Designing a minibinder against a YybH family protein

A lysine, long and positively charged, lies among leucine, alanine and valine side chains on the strands of a YybH family protein from Fibrella. This surface is the target of a 63-residue helical minibinder. All structures here are generated by a model, and all effects on binding are predictions from scoring them, not measurements.

Target sequence: MKLRLLLFVCLSMSGISLAQPSADQQIRAIRQQFNEAIARHDTTHLASFFTDDYTLLSARNTEAKGKEGGKRALANAFRTQKNVVYVRTPTQIDVFASWHMASETGRWTGTWQETDGTVMLTGTYLAKWHQINGQWALRAEVFTPLTCSGSSYCEKGPGVK

Starting binder: PDPEFEDLKRRFRERPRDMTAAEAWALLRAAGRNGYTDPPFLLAALDRAIEAMDERDRREGRS

Structure prediction before any mutation:
Amino acid sequence: MKLRLLLFVCLSMSGISLAQPSADQQIRAIRQQFNEAIARHDTTHLASFFTDDYTLLSARNTEAKGKEGGKRALANAFRTQKNVVYVRTPTQIDVFASWHMASETGRWTGTWQETDGTVMLTGTYLAKWHQINGQWALRAEVFTPLTCSGSSYCEKGPGVK
Amino acid sequence: PDPEFEDLKRRFRERPRDMTAAEAWALLRAAGRNGYTDPPFLLAALDRAIEAMDERDRREGRS
């Protein structure tokens, strides 16, 4: 009796399997969702991407600690910077899978309206990611401003509001 | 030049594991105010900051 028909059927079923995204792909997808949530000013959704012990060093050289600290920092930005949009674009992600960790470096932009013009603030950022219960979350972010234009806002130094 | 930033950079390069959480964050803040953009160095400093914070949190029972 020939089993070639059974092998043919098994082969056809196995060809439907989908590849699982790599950790790099998962982190890039989460970063894209983060950017979209920033554009909506959705602070609850944004906070869901943070670990409980998340830490932030902002472009104005201010610190925020914890998930709620990160949420408040974003909420404050949305309240005080009219129509602000931040976009974070990864340039490199290095995954350390056996440690459940990854690093991200990239460029960021921020745009919003001031009374005397539209601010364009740009720079570089660092991020650390931890995988907790199979989910990638942001452990820390550090933002460095490099260029600022469009408003007298740009005349202030870091750490000054 | 920024003497605090230069001192923190030197101390981190010489004895990175001796940096406290506060000192590693001070290094990152000083880098930010100087527009310093060496990603491998700054990632190593951020790694040390996280490690030092986690060590402190474990000692203080905040995990």

In the starting model, the binder's second helix lays W25 against target T55, L57 and V142. Its third helix presents L42, L43, L46 and I50 to a patch that includes target L126, A140 and the lysine, K128. Each round makes one or more substitutions in the baseline, the best design so far, and compares the variant with it.

Round 1. Y36S/L46E alters a binder loop residue that only grazes target T144, together with a third-helix leucine that rests against target K128, A140 and V142. The variant scores far below the baseline and is dropped. E46 touches K128 alone, S36 brushes target T105, and the binder shifts, losing the salt bridge from its R29 to target E63. A carboxylate probably suits the nonpolar A140 and V142 poorly, even with a lysine nearby, although the loop substitution may share the blame.

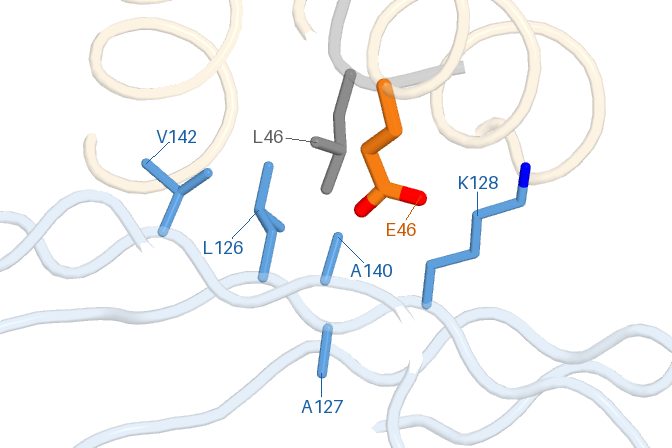
L46E beside target K128, A140 and V142, with the old side chain in gray, the new one in orange and target residues in blue. Dashes in these pictures mark polar contacts in a single prediction; a bond that most other predictions lack is treated as absent in the text.

Round 2. R56I replaces an arginine late in the binder's third helix, where it lies close to the like charge of target K65. The result falls far below the baseline, and the model cannot place the variant with confidence. Removing a repulsion might be expected to help, so the starting contacts do not explain this loss. R56 stays.

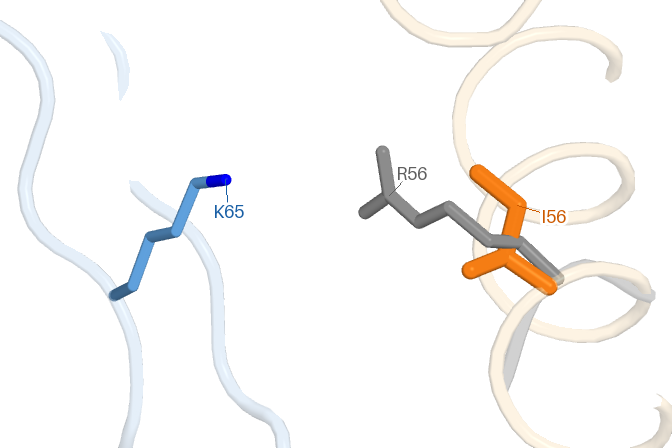
R56I near target K65, with the variant laid onto the earlier design's pose.

Round 3. L46G removes the binder side chain that spans target K128, A140 and V142. This single substitution scores far below the baseline, and no reliable binding arrangement emerges. Glycine leaves nothing to cover the patch and also makes a helix more flexible. Either effect could contribute, and the leucine is retained.

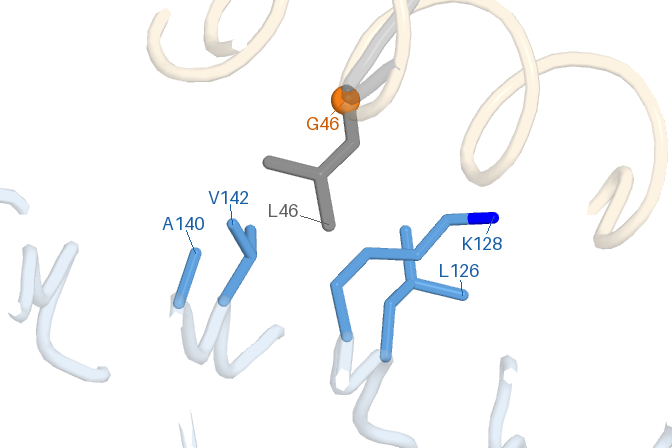
L46G, superimposed on the earlier pose, facing target L126, K128, A140 and V142.

Round 4. D47Q exchanges the third-helix aspartate that forms a salt bridge with target K128 for a neutral amide. The baseline holds, with the variant scoring far below it. Q47 still hydrogen bonds to the lysine, but the binder moves, and its R29 loses target N61 and E63 while its T37 loses L146. The charge pair appears to secure the helix in a way that a neutral hydrogen bond does not.

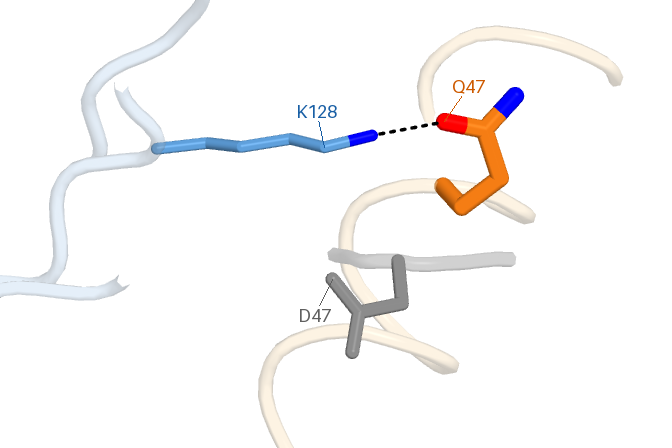
D47Q next to target K128.

Round 5. L28I/L43K changes two binder leucines: L28, in the second helix, lightly touches target L57 and V142, while L43, in the third, sits against S103, T105 and L126. The pair scores far below the baseline and is discarded, with its placement on the target left uncertain. A lysine at 43 would bring positive charge near target L126 and K128, and the branched isoleucine is less favorable in a helix than leucine. The two possible costs cannot be separated here.

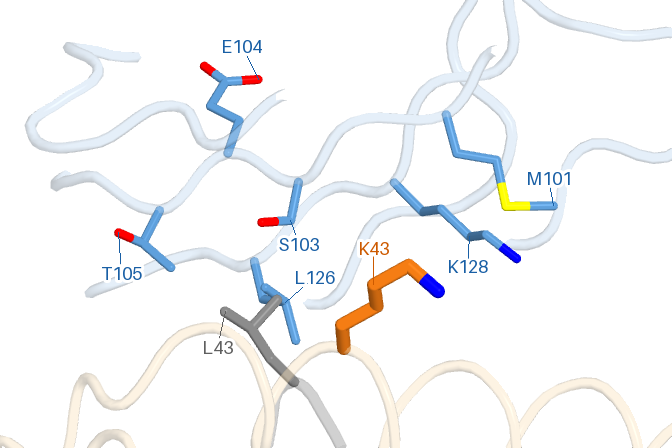
L43K among target S103, T105, L126 and K128.

Round 6. R33L puts leucine in place of a second-helix arginine that makes only glancing contact with target N61 and P158. The variant scores about level with the baseline and is not adopted. L33 settles more closely against both residues, yet the extra contact brings no clear advantage, perhaps because it lies at the rim of the interface.

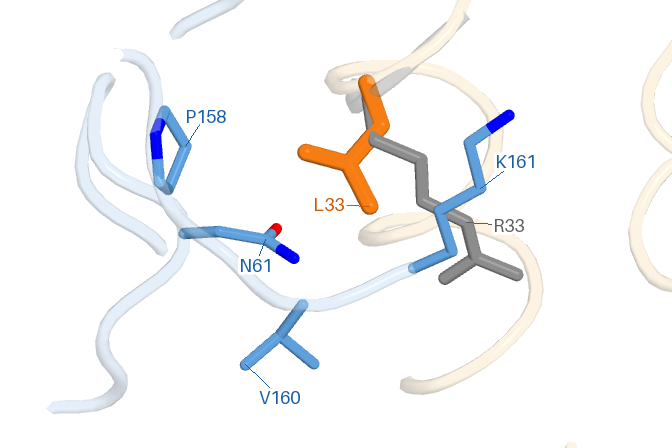
R33L alongside target N61 and P158.

Round 7. P40F/L43Y introduces two aromatic rings early in the binder's third helix. P40 has no consistent partner on the target, and L43 touches S103, T105 and L126. This variant scores above the baseline and replaces it. F40 meets target F96, while Y43 lies against F96, M101 and K128. The binder also repositions: its W25 hydrogen bonds to target E63, its L28 closes on V142, and its R29 gives up the E63 salt bridge while gaining a hydrogen bond to N61. Covering the nonpolar ring of F96 is a plausible source of the gain, but both new residues take part.

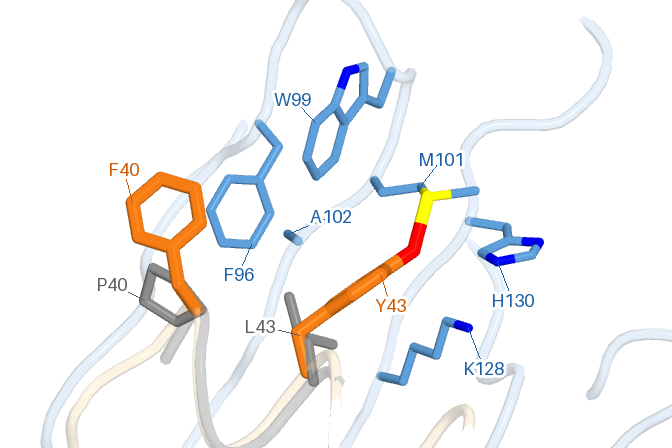
P40F/L43Y near target F96, W99, M101 and K128, with the old binder laid onto the new pose.

Round 8. I50T/R56E acts farther along the third helix. In the new baseline, binder I50 contacts target T55 and R139, and binder R56 forms a salt bridge with target E63. The variant lands far below the baseline, without a dependable model of the complex, and both original residues stay. Threonine offers less nonpolar surface than isoleucine, and glutamate at 56 would turn an attraction to E63 into a repulsion. Either change could account for the loss.

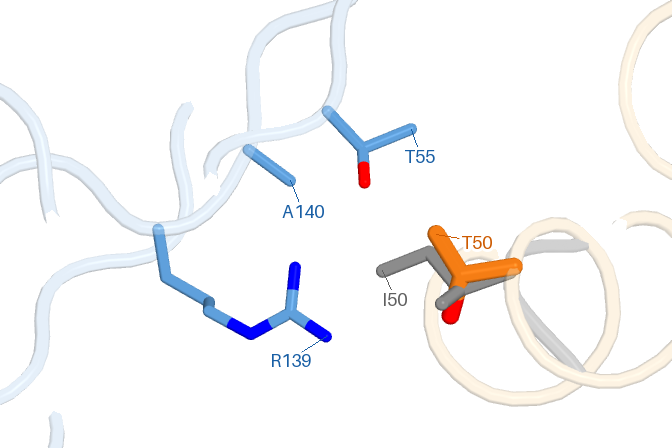
I50T, overlaid on the earlier pose, near target T55, R139 and A140.

Round 9. R29Q shortens and neutralizes a second-helix residue that lies against target L57 and T144 and hydrogen bonds to N61 and the backbone of S58. Scoring above the baseline, the variant is carried forward. Q29 keeps the contacts with L57, T144 and N61, hydrogen bonds to the backbone of target F143, and also reaches K161 at the target's end. Elsewhere, binder F40 picks up target W99. An amide can both donate and accept hydrogen bonds, which may suit this mixture of side-chain and backbone partners.

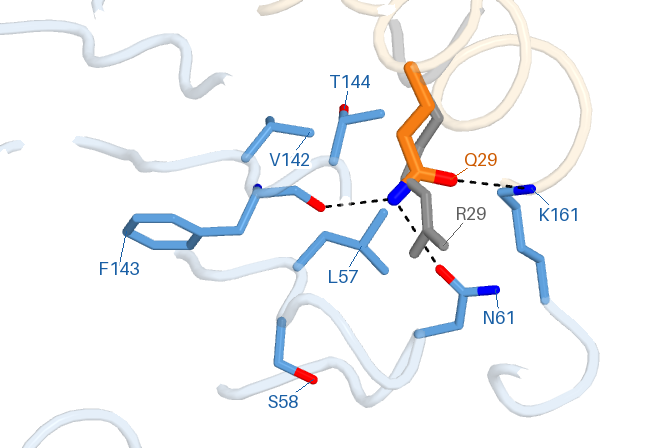
R29Q among target L57, S58, N61, F143, T144 and K161.

Round 10. D7E/Y43L lengthens an acidic residue in the binder's first helix, which has no lasting target contact, and restores leucine where tyrosine touches target F96, M101 and K128. The combination scores above the baseline and takes its place. E7 remains without a steady partner, whereas L43 fits against F96, S103 and K128. Binder P39 now reaches F96 too, although I50 loses target R139. The smaller side chain at 43 may let the helix sit closer to F96, but an indirect contribution from E7 cannot be excluded.

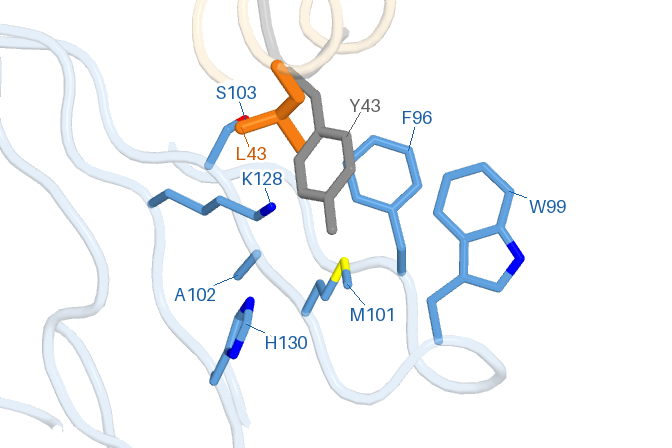
Y43L beside target F96, M101, S103 and K128.

Round 11. L28K/L46H places polar side chains at two binder positions, L28 against target V142 and L46 against L126, K128 and A140. The design scores far below the baseline and is set aside, as the model finds no convincing way to dock it. Both substitutions probably bury polar groups against nonpolar surface. Their effects are confounded, but the result agrees with the other replacements of L46, which also give up its hydrocarbon side chain.

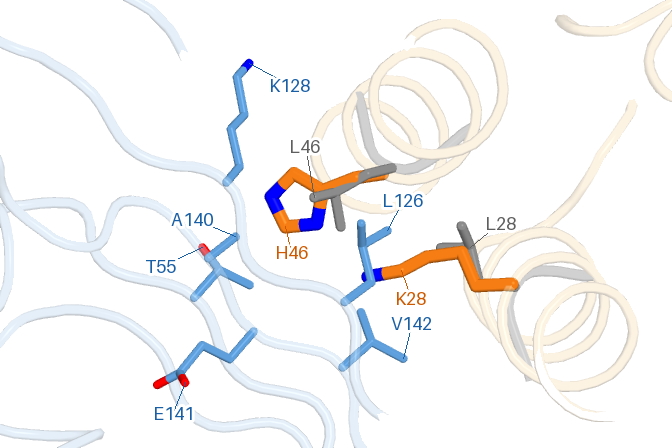
L28K/L46H, placed on the earlier pose, facing target L126, K128, A140 and V142.

Round 12. G32A/T37D adds a methyl group to a second-helix glycine that skims target T124, and changes a loop threonine that hydrogen bonds to target Q92 through both side chain and backbone. Here the variant scores below the baseline and is not kept. A32 gains contact with target T144, but D37 retains only a faint touch on Q92, and binder P39 comes away from F96. The lost hydrogen bonds are a likely cost, though the added methyl may also disturb the fit.

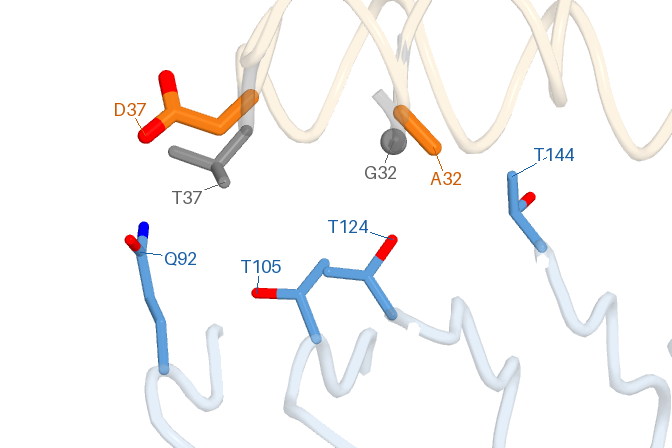
G32A/T37D near target Q92, T124 and T144.

Round 13. Q29F substitutes an aromatic ring for the binder amide that touches target L57 and T144 and hydrogen bonds to N61 and the F143 backbone. It scores below the baseline, so glutamine remains. F29 lies against L57, V142 and T144, but its ring can make neither hydrogen bond, and binder W25 loses its own to target E63. A new backbone hydrogen bond from binder G32 to target T124 does not appear to compensate. Position 29 seems to need polar contacts as well as packing.

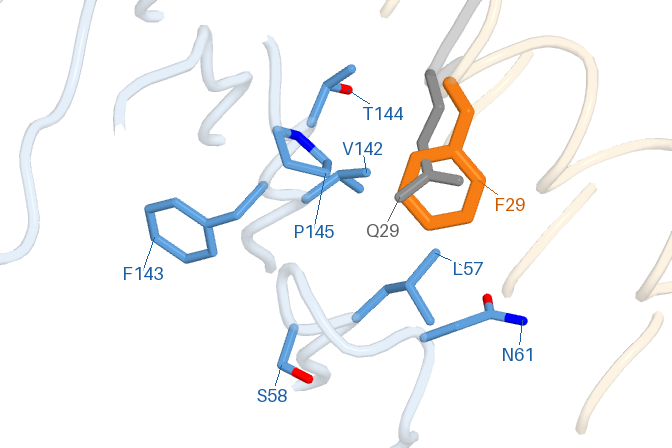
Q29F amid target L57, N61, V142, F143 and T144.

Round 14. T37Y/M53L changes the loop threonine bonded to target Q92 and a third-helix methionine that stretches across target T55, E63 and K65. The baseline again stands, since the variant scores below it. Y37 rests on Q92 and T105 and hydrogen bonds to target D94, while L53 reaches only E63. Binder W25 also leaves T55, V142 and its E63 hydrogen bond for target N61 and T62. The shorter reach at 53, the loss of the Q92 hydrogen bonds and the displaced tryptophan could each contribute.

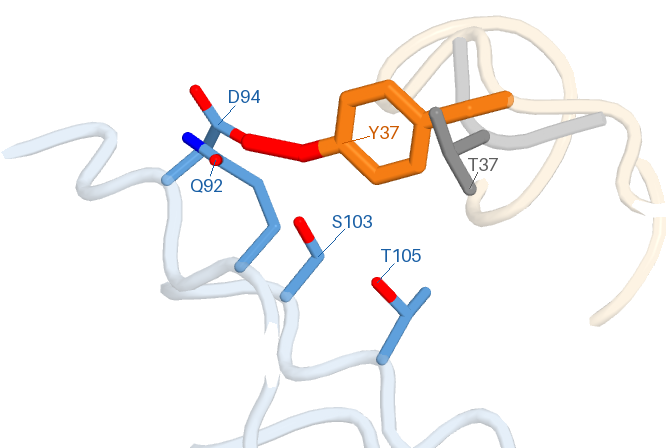
T37Y next to target Q92, D94 and T105.

Round 15. F40Q/R56M replaces the binder ring that contacts target F96 and W99, along with the arginine paired with target E63. This pair scores below the baseline and is rejected. Q40 still touches F96 but not W99, and M56 has no persistent contact with the target. An aromatic contact and a salt bridge disappear together, so the loss cannot be assigned to either alone.

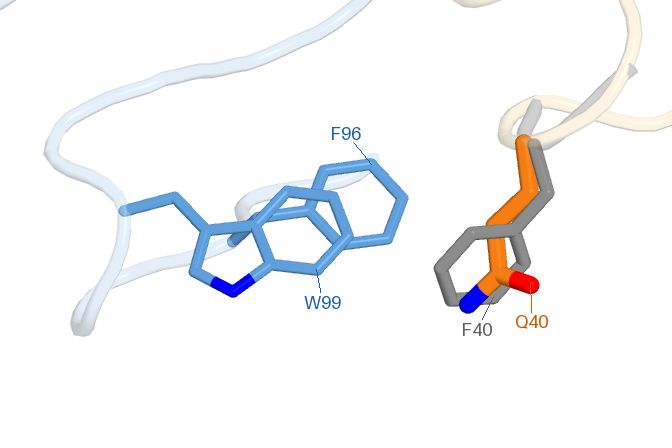
F40Q beside target F96 and W99.

Round 16. Q29R returns arginine to the binder position where glutamine contacts target L57, N61, T144 and the F143 backbone. The variant scores about the same as the baseline, which is retained. R29 lies against L57 and keeps a hydrogen bond to N61, and binder G32 gains a backbone hydrogen bond to target T124. Glutamine's advantage in round 9 therefore seems to depend on the surrounding sequence. Both residues supply the bond to N61 that phenylalanine cannot.

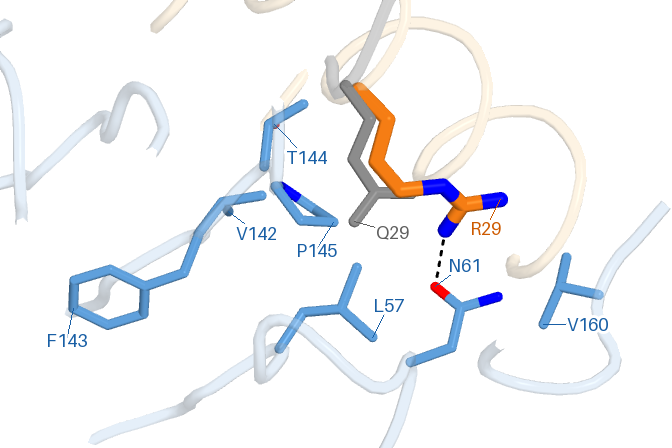
Q29R near target L57, N61, F143 and T144.

The best design overall is the baseline set in round 10. It differs from the starting binder by D7E/R29Q/P40F, position 43 having returned to leucine. It scores far above the start, and its interface is predicted with confidence.

Final binder: PDPEFEELKRRFRERPRDMTAAEAWALLQAAGRNGYTDPFFLLAALDRAIEAMDERDRREGRS

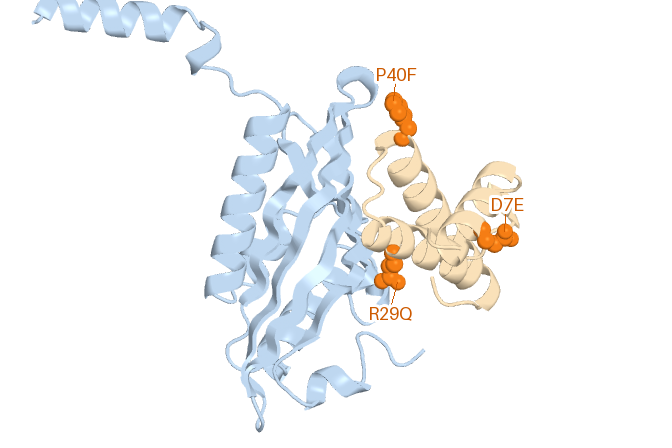
The final complex, with the target in pale blue, the binder in pale orange and the side chains that differ from the start as orange spheres.

The predictions favor a binder that covers this target's strands with nonpolar side chains and surrounds them with matched polar contacts. At the center, binder L46 lies over target L126, K128 and A140, while D47 pairs with the charge of K128; single substitutions at each position support their importance. Binder W25, L28, L42, I50 and M53 extend the packing across target T55, L57, L126 and V142. An aromatic ring at 40 reaches target F96 and W99, with leucine beside it at 43, although the evidence for both comes from paired substitutions.

Around this core, the models favor glutamine or arginine at binder position 29 to hydrogen bond with target N61, threonine at 37 for Q92, and arginine at 56, which pairs with E63. Binder D54 and D57 meet target K65 in the final model but are untested. The changes to avoid are glycine or polar residues at 46, loss of the charge at 47, a nonpolar ring at 29 and removal of R56, with lysine at 28 or 43 also suspect. Extra nonpolar contact at the rim, as with leucine at 33, brings no clear predicted gain.